Scientist: The target is the cupin type-2 domain-containing protein from Euzebya.
Target sequence: MDEHHAHREAPASNLSAALARITEAYSPRTVARVNDYEVRVARLQGAFDWHEHTRTDEFFMCLSGEFVLQVQLDTGLEEIHMGVGDIFVVPKGVKHRPVAKDIAEVLLFEPADTINTGD
Starting binder: RRRLRKFSLREALEISGQPDQAEKVMEALRRLMNGDSSSPVDQAEAYAELAKVLLPILKVMEAQAKANREQ

Predicted complex (target, then binder):
């Protein structure tokens, strides 16, 4: 059994502690909830699998390092270069994957009931 | 049909009607990223402050995505 979805332990009290506890790339951790949304952080290293969320948009903000967000559109593959402070929203139903040559850290902001199994 | 684009934090704040929030948001991020002995209340306030700006940004970007699809 893989722990790909966020594991909801009582979160650490800050982003740096949460990021330091992430020993695996691609394992987002929830650091806060606001209404029906969650703030999650993840460590990016290498290329992730292509994926999409059919019911929710996916918000990315680069916290450290840099990465490229590859996005498949009807007009072809687009590459969005993300540096610290950059924001990009992947619309629902759009296939994408982040690619980091070194290590990058990202903030995700998405609905708490984003269903990994229901889309 | 339109291309998706990225926004800097400043641009995102401008398009969501929050052009004067940049310093406050960057301060909240610094508090969260520096990872220290801040109280849970201080950290909750920083998360709440960040979320206040992120939610309107997301809503504007969702509306733009819907408009692009309909063209």
The structures are models, and every effect on binding discussed here is a calculated score, not a laboratory measurement. The first candidate makes two changes to the starting binder, Leu4Asp and Tyr47His. Leu4, in the loop near the binder's start, lies against the target's Phe88 and Pro91. Tyr47, on the third helix, covers the target's Leu15, Val31 and Ala32. How does the pair do?

Colleague: It is predicted to be strongly deleterious, so the starting binder remains the current lead. The model no longer places the binder with confidence, so no new contacts can be read. A likely reason is that Asp4 puts a negative charge where a greasy side chain met greasy target residues. His47 is also smaller and more polar than tyrosine, and the two changes can't be separated.

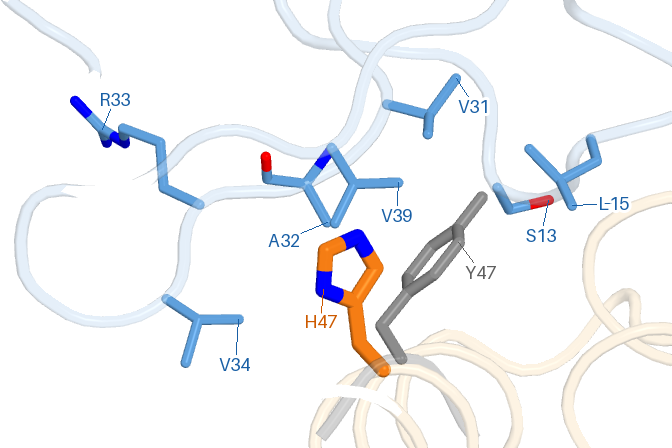
Tyr47His laid onto the earlier design's pose, with the old side chain gray, the new one orange and target residues including Leu15, Val31 and Ala32 blue. Dashes in these pictures mark polar contacts in a single prediction; the discussion ignores those that don't recur across predictions.

Scientist: The next candidate goes back to the starting binder and combines Ser8Thr, Ala46Asp and Leu54Ile. Ser8, in the first loop, only grazes the target's Gly85 and Asp86. Ala46, on the third helix, has no lasting contact with the target. Leu54, further along that helix, sits on the target's Phe59 and Phe109. What does the score say?

Colleague: The predicted effect is positive and large, so all three changes are carried forward in a new current lead. The contacts don't explain why. Ile54 keeps both phenylalanines, Thr8 still only brushes the target, at Gly85 and Ile87, and Asp46 touches nothing steadily. Elsewhere, the binder's Glu62 gains a salt bridge with the target's Lys92, while Leu9, Leu58 and Met61 each lose a contact. No single change can take the credit.

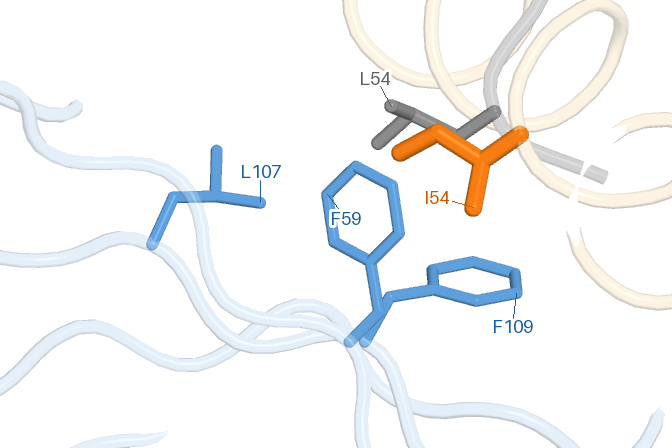
Leu54Ile beside the target's Phe59, Leu107 and Phe109.

Scientist: On that lead, a candidate brings Leu9Asn, Leu29Met and Leu55Met. Leu9, at the start of the first helix, packs against the target's Ile87. Leu29, on the second helix, lightly touches the target's Leu15 and Met61. Leu55, on the third, rests on the target's Tyr37 and Phe109. Does the trio hold up?

Colleague: No, it is far inferior by the score, and the current lead stays. The modelled interface is too uncertain to show where the new side chains go. Asn9 is the sharpest shift in chemistry, a polar group replacing a greasy one beside Ile87, so it may contribute. The two methionines remain possible causes too.

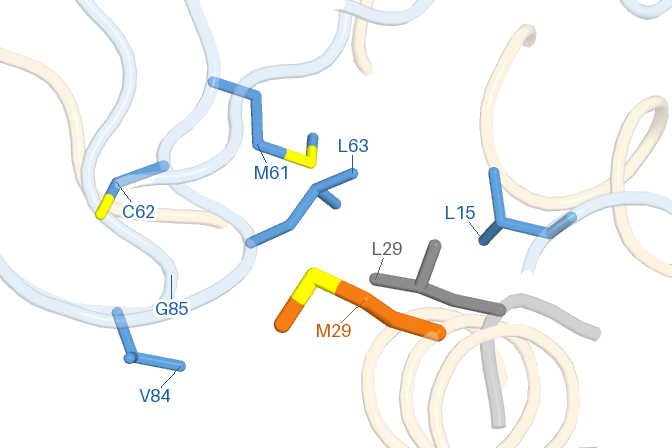
Leu29Met near the target's Leu15, Met61 and Leu63.

Scientist: Now Leu58Met and Met61Phe, both on the third helix. Leu58 packs on the target's Phe59, Val89 and Phe109, and Met61 on the target's Val89. What happens when both change?

Colleague: The pair is predicted to be neutral, and the current lead is kept. Met58 holds all three of the old contacts and adds the target's Asp57. Phe61 keeps Val89 and reaches Phe88. Glu62 loses its salt bridge with Lys92, yet the score hardly moves. Probably the replacements are tolerated because both are still large and greasy.

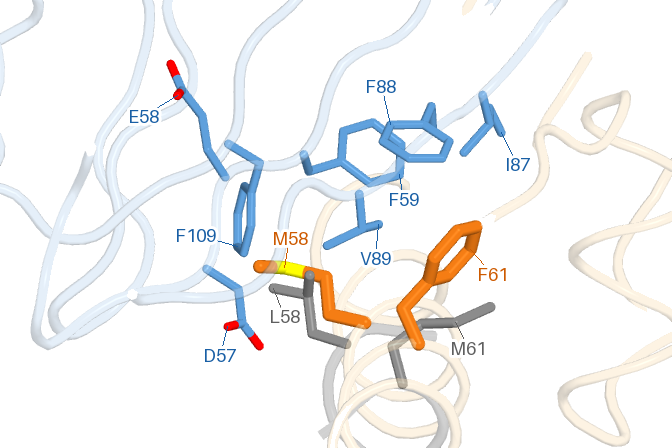
Leu58Met and Met61Phe among the target's Asp57, Phe59, Phe88, Val89 and Phe109.

Scientist: Another candidate repeats Leu58Met, this time with Ala65Arg. Ala65, near the end of the third helix, has no steady target contact in the current lead. Does a long, positively charged side chain help there?

Colleague: The combination again comes out neutral, so neither change is adopted. Arg65 does find partners, a salt bridge with the target's Asp57 and packing on Pro91. Met58 keeps Phe59 and Phe109 but loses Val89. The new charge pairing makes chemical sense, but it brings no predicted gain, perhaps because such a contact at the surface adds little.

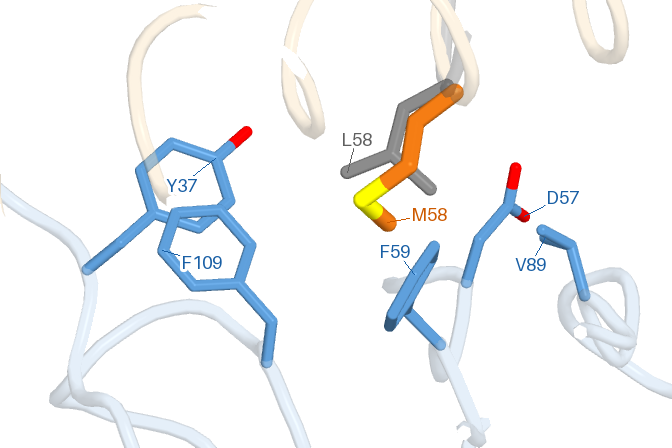
Leu58Met beside the target's Asp57, Phe59, Val89 and Phe109.

Scientist: Then Leu58 is cut down further, Leu58Ala, together with Arg3Thr. Arg3, in the first loop, makes no steady target contact in the lead, while Leu58 still covers Phe59, Val89 and Phe109. How does that compare?

Colleague: This candidate is plainly inferior by the score, though not among the heaviest losses, and the lead stands. Ala58 only skims the target's Asp57, Phe59 and Val89, and Phe109 is no longer touched. Thr3 contacts nothing, just as Arg3 did. The likelier cause is therefore the small alanine, which leaves greasy target surface poorly covered, but the two changes aren't tested apart.

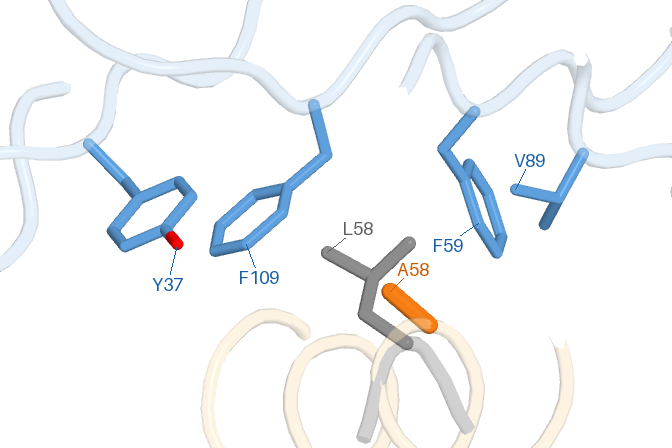
Leu58Ala beside the target's Tyr37, Phe59, Val89 and Phe109.

Scientist: The next set is Lys6Leu, Phe7Ala and Ala51Leu. Lys6, in the first loop, forms a salt bridge with the target's Asp86, hydrogen-bonds to the backbone of His81 and packs on Ile80 and Met82. Phe7, beside it, pairs backbone to backbone with the target's Ile87. Ala51, on the third helix, fits against the target's Val34 and Phe109. Can all three be replaced?

Colleague: The predicted effect is negative and large, and nothing is carried forward. The model gives no trustworthy placement for the new residues. One plausible factor is that Leu6 has no charge to offer Asp86. Leucine at 51 is also bulkier than alanine, and the blame can't be divided among the three.

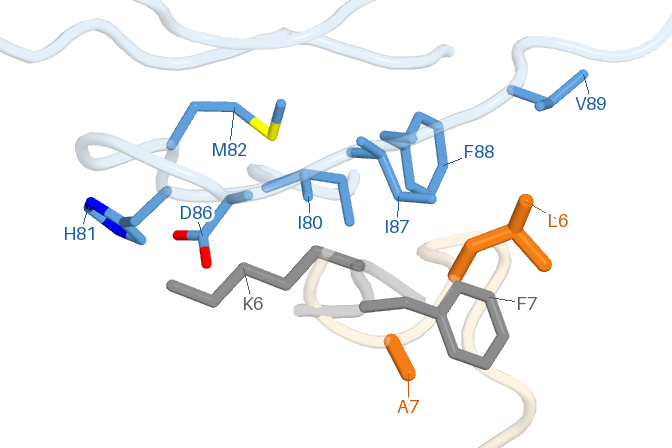
Lys6Leu and Phe7Ala near the target's Ile80, His81, Met82, Asp86 and Ile87.

Scientist: Leu32Ala and Tyr47Ile come next. Leu32, on the second helix, packs on the target's Leu15 and pairs with it through the backbone. In the current lead, Tyr47 hydrogen-bonds to the backbone of the target's Ser13 and also packs on Ser13, Leu15, Val31, Ala32 and Val39. Is a greasy residue enough at 47?

Colleague: Not in this pairing, which is predicted to be strongly deleterious. The lead is unchanged. Ile47 reaches only the target's Asn14 and Leu15, losing the hydrogen bond and the contacts with Val31, Ala32 and Val39. Ala32 still touches Leu15, and its backbone now bonds to Ser13. The loss probably owes something to isoleucine lacking tyrosine's ring and hydroxyl, though Leu32Ala may share in it.

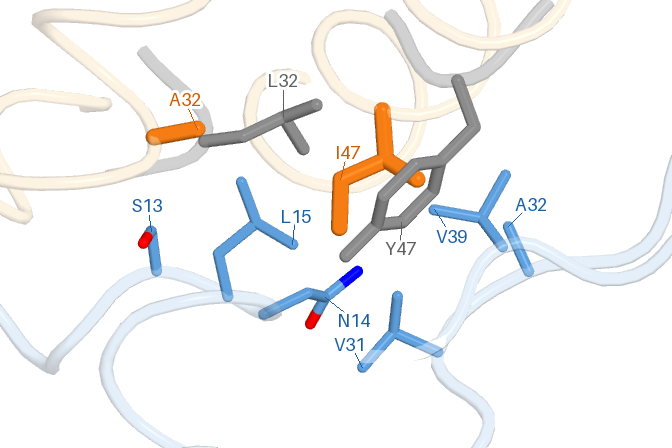
Tyr47Ile and Leu32Ala near the target's Ser13, Leu15, Val31, Ala32 and Val39.

Scientist: What about going larger, with Leu32Phe and Gln43Tyr? Leu32 has the Leu15 contacts just described. Gln43, at the start of the third helix, packs on the target's Ser13.

Colleague: By the score this is much inferior, and the current lead remains. No reliable contacts can be assigned to Phe32 or Tyr43. Both are bulkier than the residues they replace, so crowding against the target is a reasonable guess, but the model doesn't show which one matters.

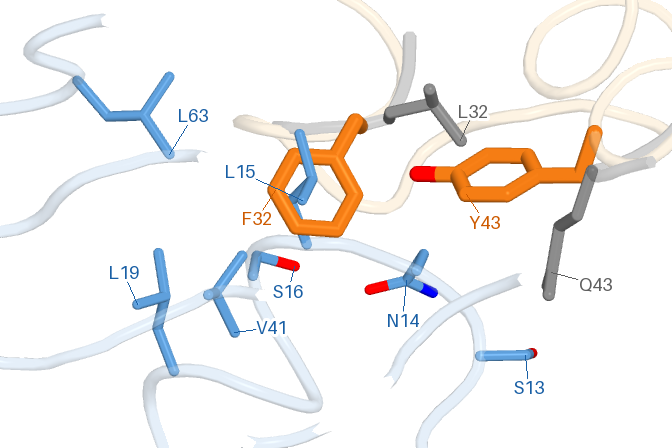
Gln43Tyr and Leu32Phe laid onto the earlier design's pose, near the target's Ser13, Asn14, Leu15 and Ser16.

Scientist: The next candidate carries Phe7Tyr, Pro19Ala and Met33Arg. Phe7 contributes its backbone pairing with the target's Ile87. Pro19, on the second helix, has no steady contact. Met33, also on that helix, packs on the target's Leu15 and Leu63, and its backbone bonds to Ser16. Does an arginine fit there?

Colleague: It seems to be tolerated: the set is predicted to be neutral, and the lead doesn't change. Tyr7 keeps the backbone pairing, and Ala19 touches nothing. Arg33 gives up Leu15 but stays on Leu63, bonds to that residue's backbone and retains the backbone bond to Ser16. The new hydrogen bond may make up for the lost greasy contact.

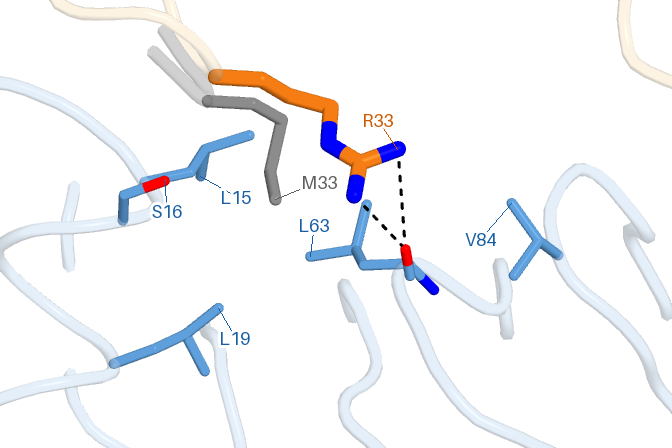
Met33Arg near the target's Leu15, Ser16 and Leu63.

Scientist: Lys6 and Tyr47 now change together, as Lys6Asn and Tyr47Lys. Lys6 still has its salt bridge with Asp86, and Tyr47 its broad patch around Leu15 and Val31. What is the result?

Colleague: The effect is predicted to be strongly deleterious, so both original residues stay in the lead. The modelled pose is too unsure to yield contacts. Asn6 is shorter and uncharged, so it can't form the salt bridge, and Lys47 brings a charge to a mostly greasy patch. Either could hurt, and this candidate can't say which does.

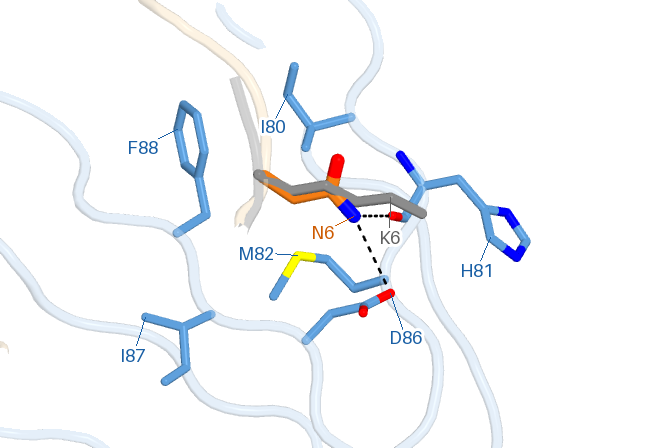
Lys6Asn near the target's Ile80, His81, Met82 and Asp86.

Scientist: Consider Ser37Tyr with Lys52Gln. Ser37 is in the loop between the second and third helices, and Lys52 is on the third helix. Neither has a steady target contact. Is there anything to gain?

Colleague: Yes, the pair is far superior by the score, and both changes enter a new current lead. Tyr37 now packs on the target's Ala12, while Gln52 still touches nothing. Nearby, Met33 adds a backbone pairing with Ser16, Asn34 hydrogen-bonds to Ser16, and the backbone of Gly35 bonds to Asn14. Gln43 loses its packing on Ser13. The large aromatic ring probably helps by covering target surface that serine left open, though Lys52Gln isn't ruled out as a contributor.

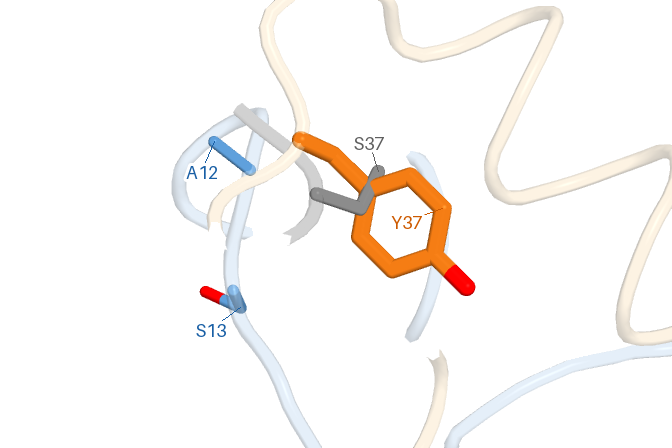
Ser37Tyr beside the target's Ala12 and Ser13.

Scientist: On this lead, the changes are Leu9Phe, Leu29Ala and Leu58Met. Leu9 packs on the target's Ile87, Leu29 on Met61, and Leu58 on Phe59, Val89 and Phe109. How do they fare?

Colleague: Their predicted effect is negative, and strongly so; the lead is retained. Phe9 keeps Ile87 and gains a backbone pairing with Gly85. Met58 holds the two phenylalanines but loses Val89. Ala29 merely grazes Met61, so lost greasy cover there may matter. Leu58Met was neutral in two earlier pairs, which makes it a less likely culprit, but nothing here isolates the cause.

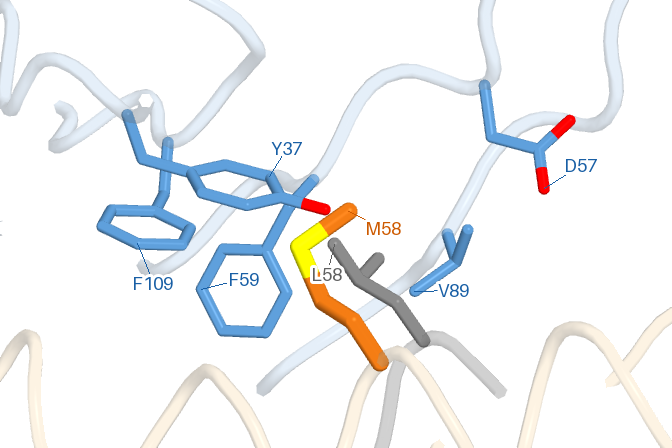
Leu58Met beside the target's Asp57, Phe59, Val89 and Phe109.

Scientist: Three milder swaps follow: Thr8Ser, Leu29Met and Leu50Val. Thr8 brushes the target's Gly85 and Ile87, Leu29 packs on Met61, and Leu50, on the third helix, just reaches Leu107. Are they harmless?

Colleague: Not by the score, which puts this candidate far below the lead, so none is kept. The contacts give no explanation. Ser8 brushes the same two residues, Met29 still packs on Met61, and Val50 lightly touches Leu107 and Met61. The cause stays open.

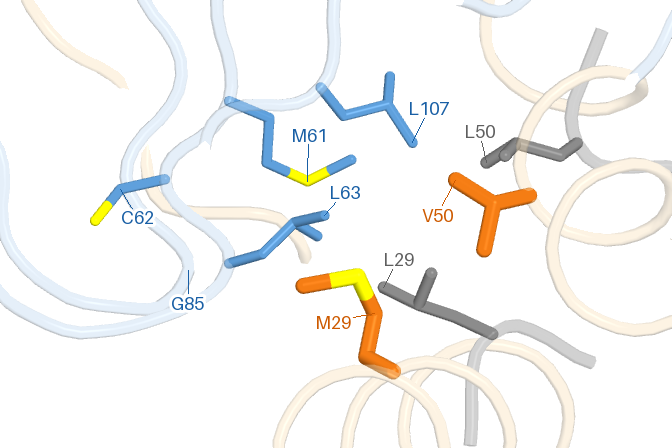
Leu29Met and Leu50Val near the target's Met61, Leu63 and Leu107.

Scientist: Next are Tyr47Leu, Ile54Gly and Leu55Phe, all on the third helix. Tyr47 packs on the target's Leu15, Val31, Ala32 and Val39, Ile54 on Phe59 and Phe109, and Leu55 on Tyr37 and Phe109. What changes?

Colleague: The set is predicted to be strongly deleterious, and the lead holds. Leu47 keeps Val31 and Ala32 but loses Leu15 and Val39. Gly54 scarcely meets Phe109 and leaves Phe59 altogether. Phe55 keeps its partners and adds Val34. Glycine's missing side chain is one likely cause, alongside the smaller residue at 47.

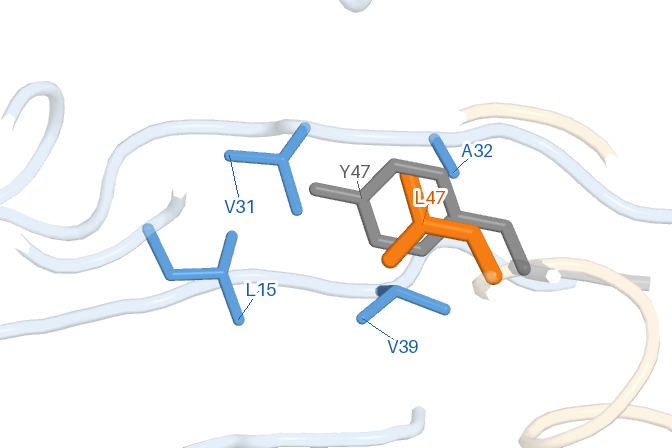
Tyr47Leu near the target's Leu15, Val31, Ala32 and Val39.

Scientist: And Met33Ile, Leu50Gly and Leu55Gln? Met33 packs on the target's Leu15 and Leu63 and has backbone bonds to Ser16. Leu50 lightly touches Leu107, and Leu55 covers Tyr37 and Phe109.

Colleague: That candidate is much inferior by the score, and its interface can't be modelled with confidence. The lead is not replaced. Gln55 places a polar group against greasy target residues, and Gly50 removes a side chain and may loosen the helix. Either is a plausible cause, and Met33Ile can't be cleared.

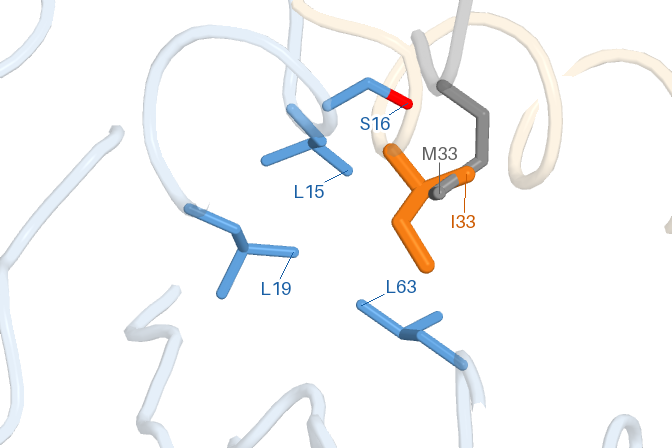
Met33Ile laid onto the earlier design's pose, near the target's Leu15, Ser16, Leu19 and Leu63.

Scientist: So which design ends up best?

Colleague: The lead formed with Ser37Tyr and Lys52Gln, which also carries Ser8Thr, Ala46Asp and Leu54Ile. It is predicted to be far superior to the starting binder, with a confidently modelled interface.
Final binder: RRRLRKFTLREALEISGQPDQAEKVMEALRRLMNGDYSSPVDQAEDYAELAQVILPILKVMEAQAKANREQ

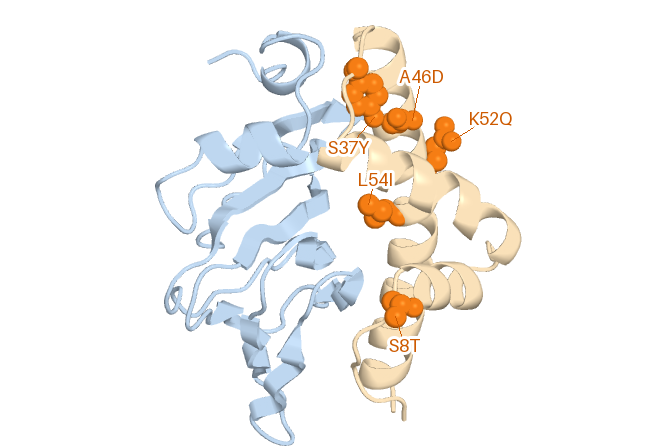
The whole final complex, with the target pale blue, the binder pale orange and the side chains that differ from the start shown as orange spheres.

Scientist: What does this target want from a binder?

Colleague: The predictions favor a greasy third helix. Leu55, Leu58 and Ile54 cover the target's Tyr37, Phe59, Val89 and Phe109. Position 58 accepts methionine in two neutral pairs, but alanine there comes with a loss. Every set that alters Leu55 scores far worse, though always alongside other changes.

Tyr47 looks best left alone. Histidine, isoleucine, lysine and leucine all appear in strongly deleterious sets, and none combines tyrosine's large ring with its hydroxyl. Tyr37 suits the loop over Ala12, with its partner change sharing any credit.

In the first loop, the predictions favor keeping Lys6 for the target's Asp86, and a greasy residue at 4 for Phe88 and Pro91. Leu9, Leu29 and Leu32 are also safest kept, since no set that changes them holds its score. Positions 33 and 65 are more forgiving: each takes an arginine without a predicted loss.

What to avoid is charge or polarity against the greasy patches, and side chains too small to cover them. Most of these changes were scored in groups, so each lesson is a lead to test one change at a time.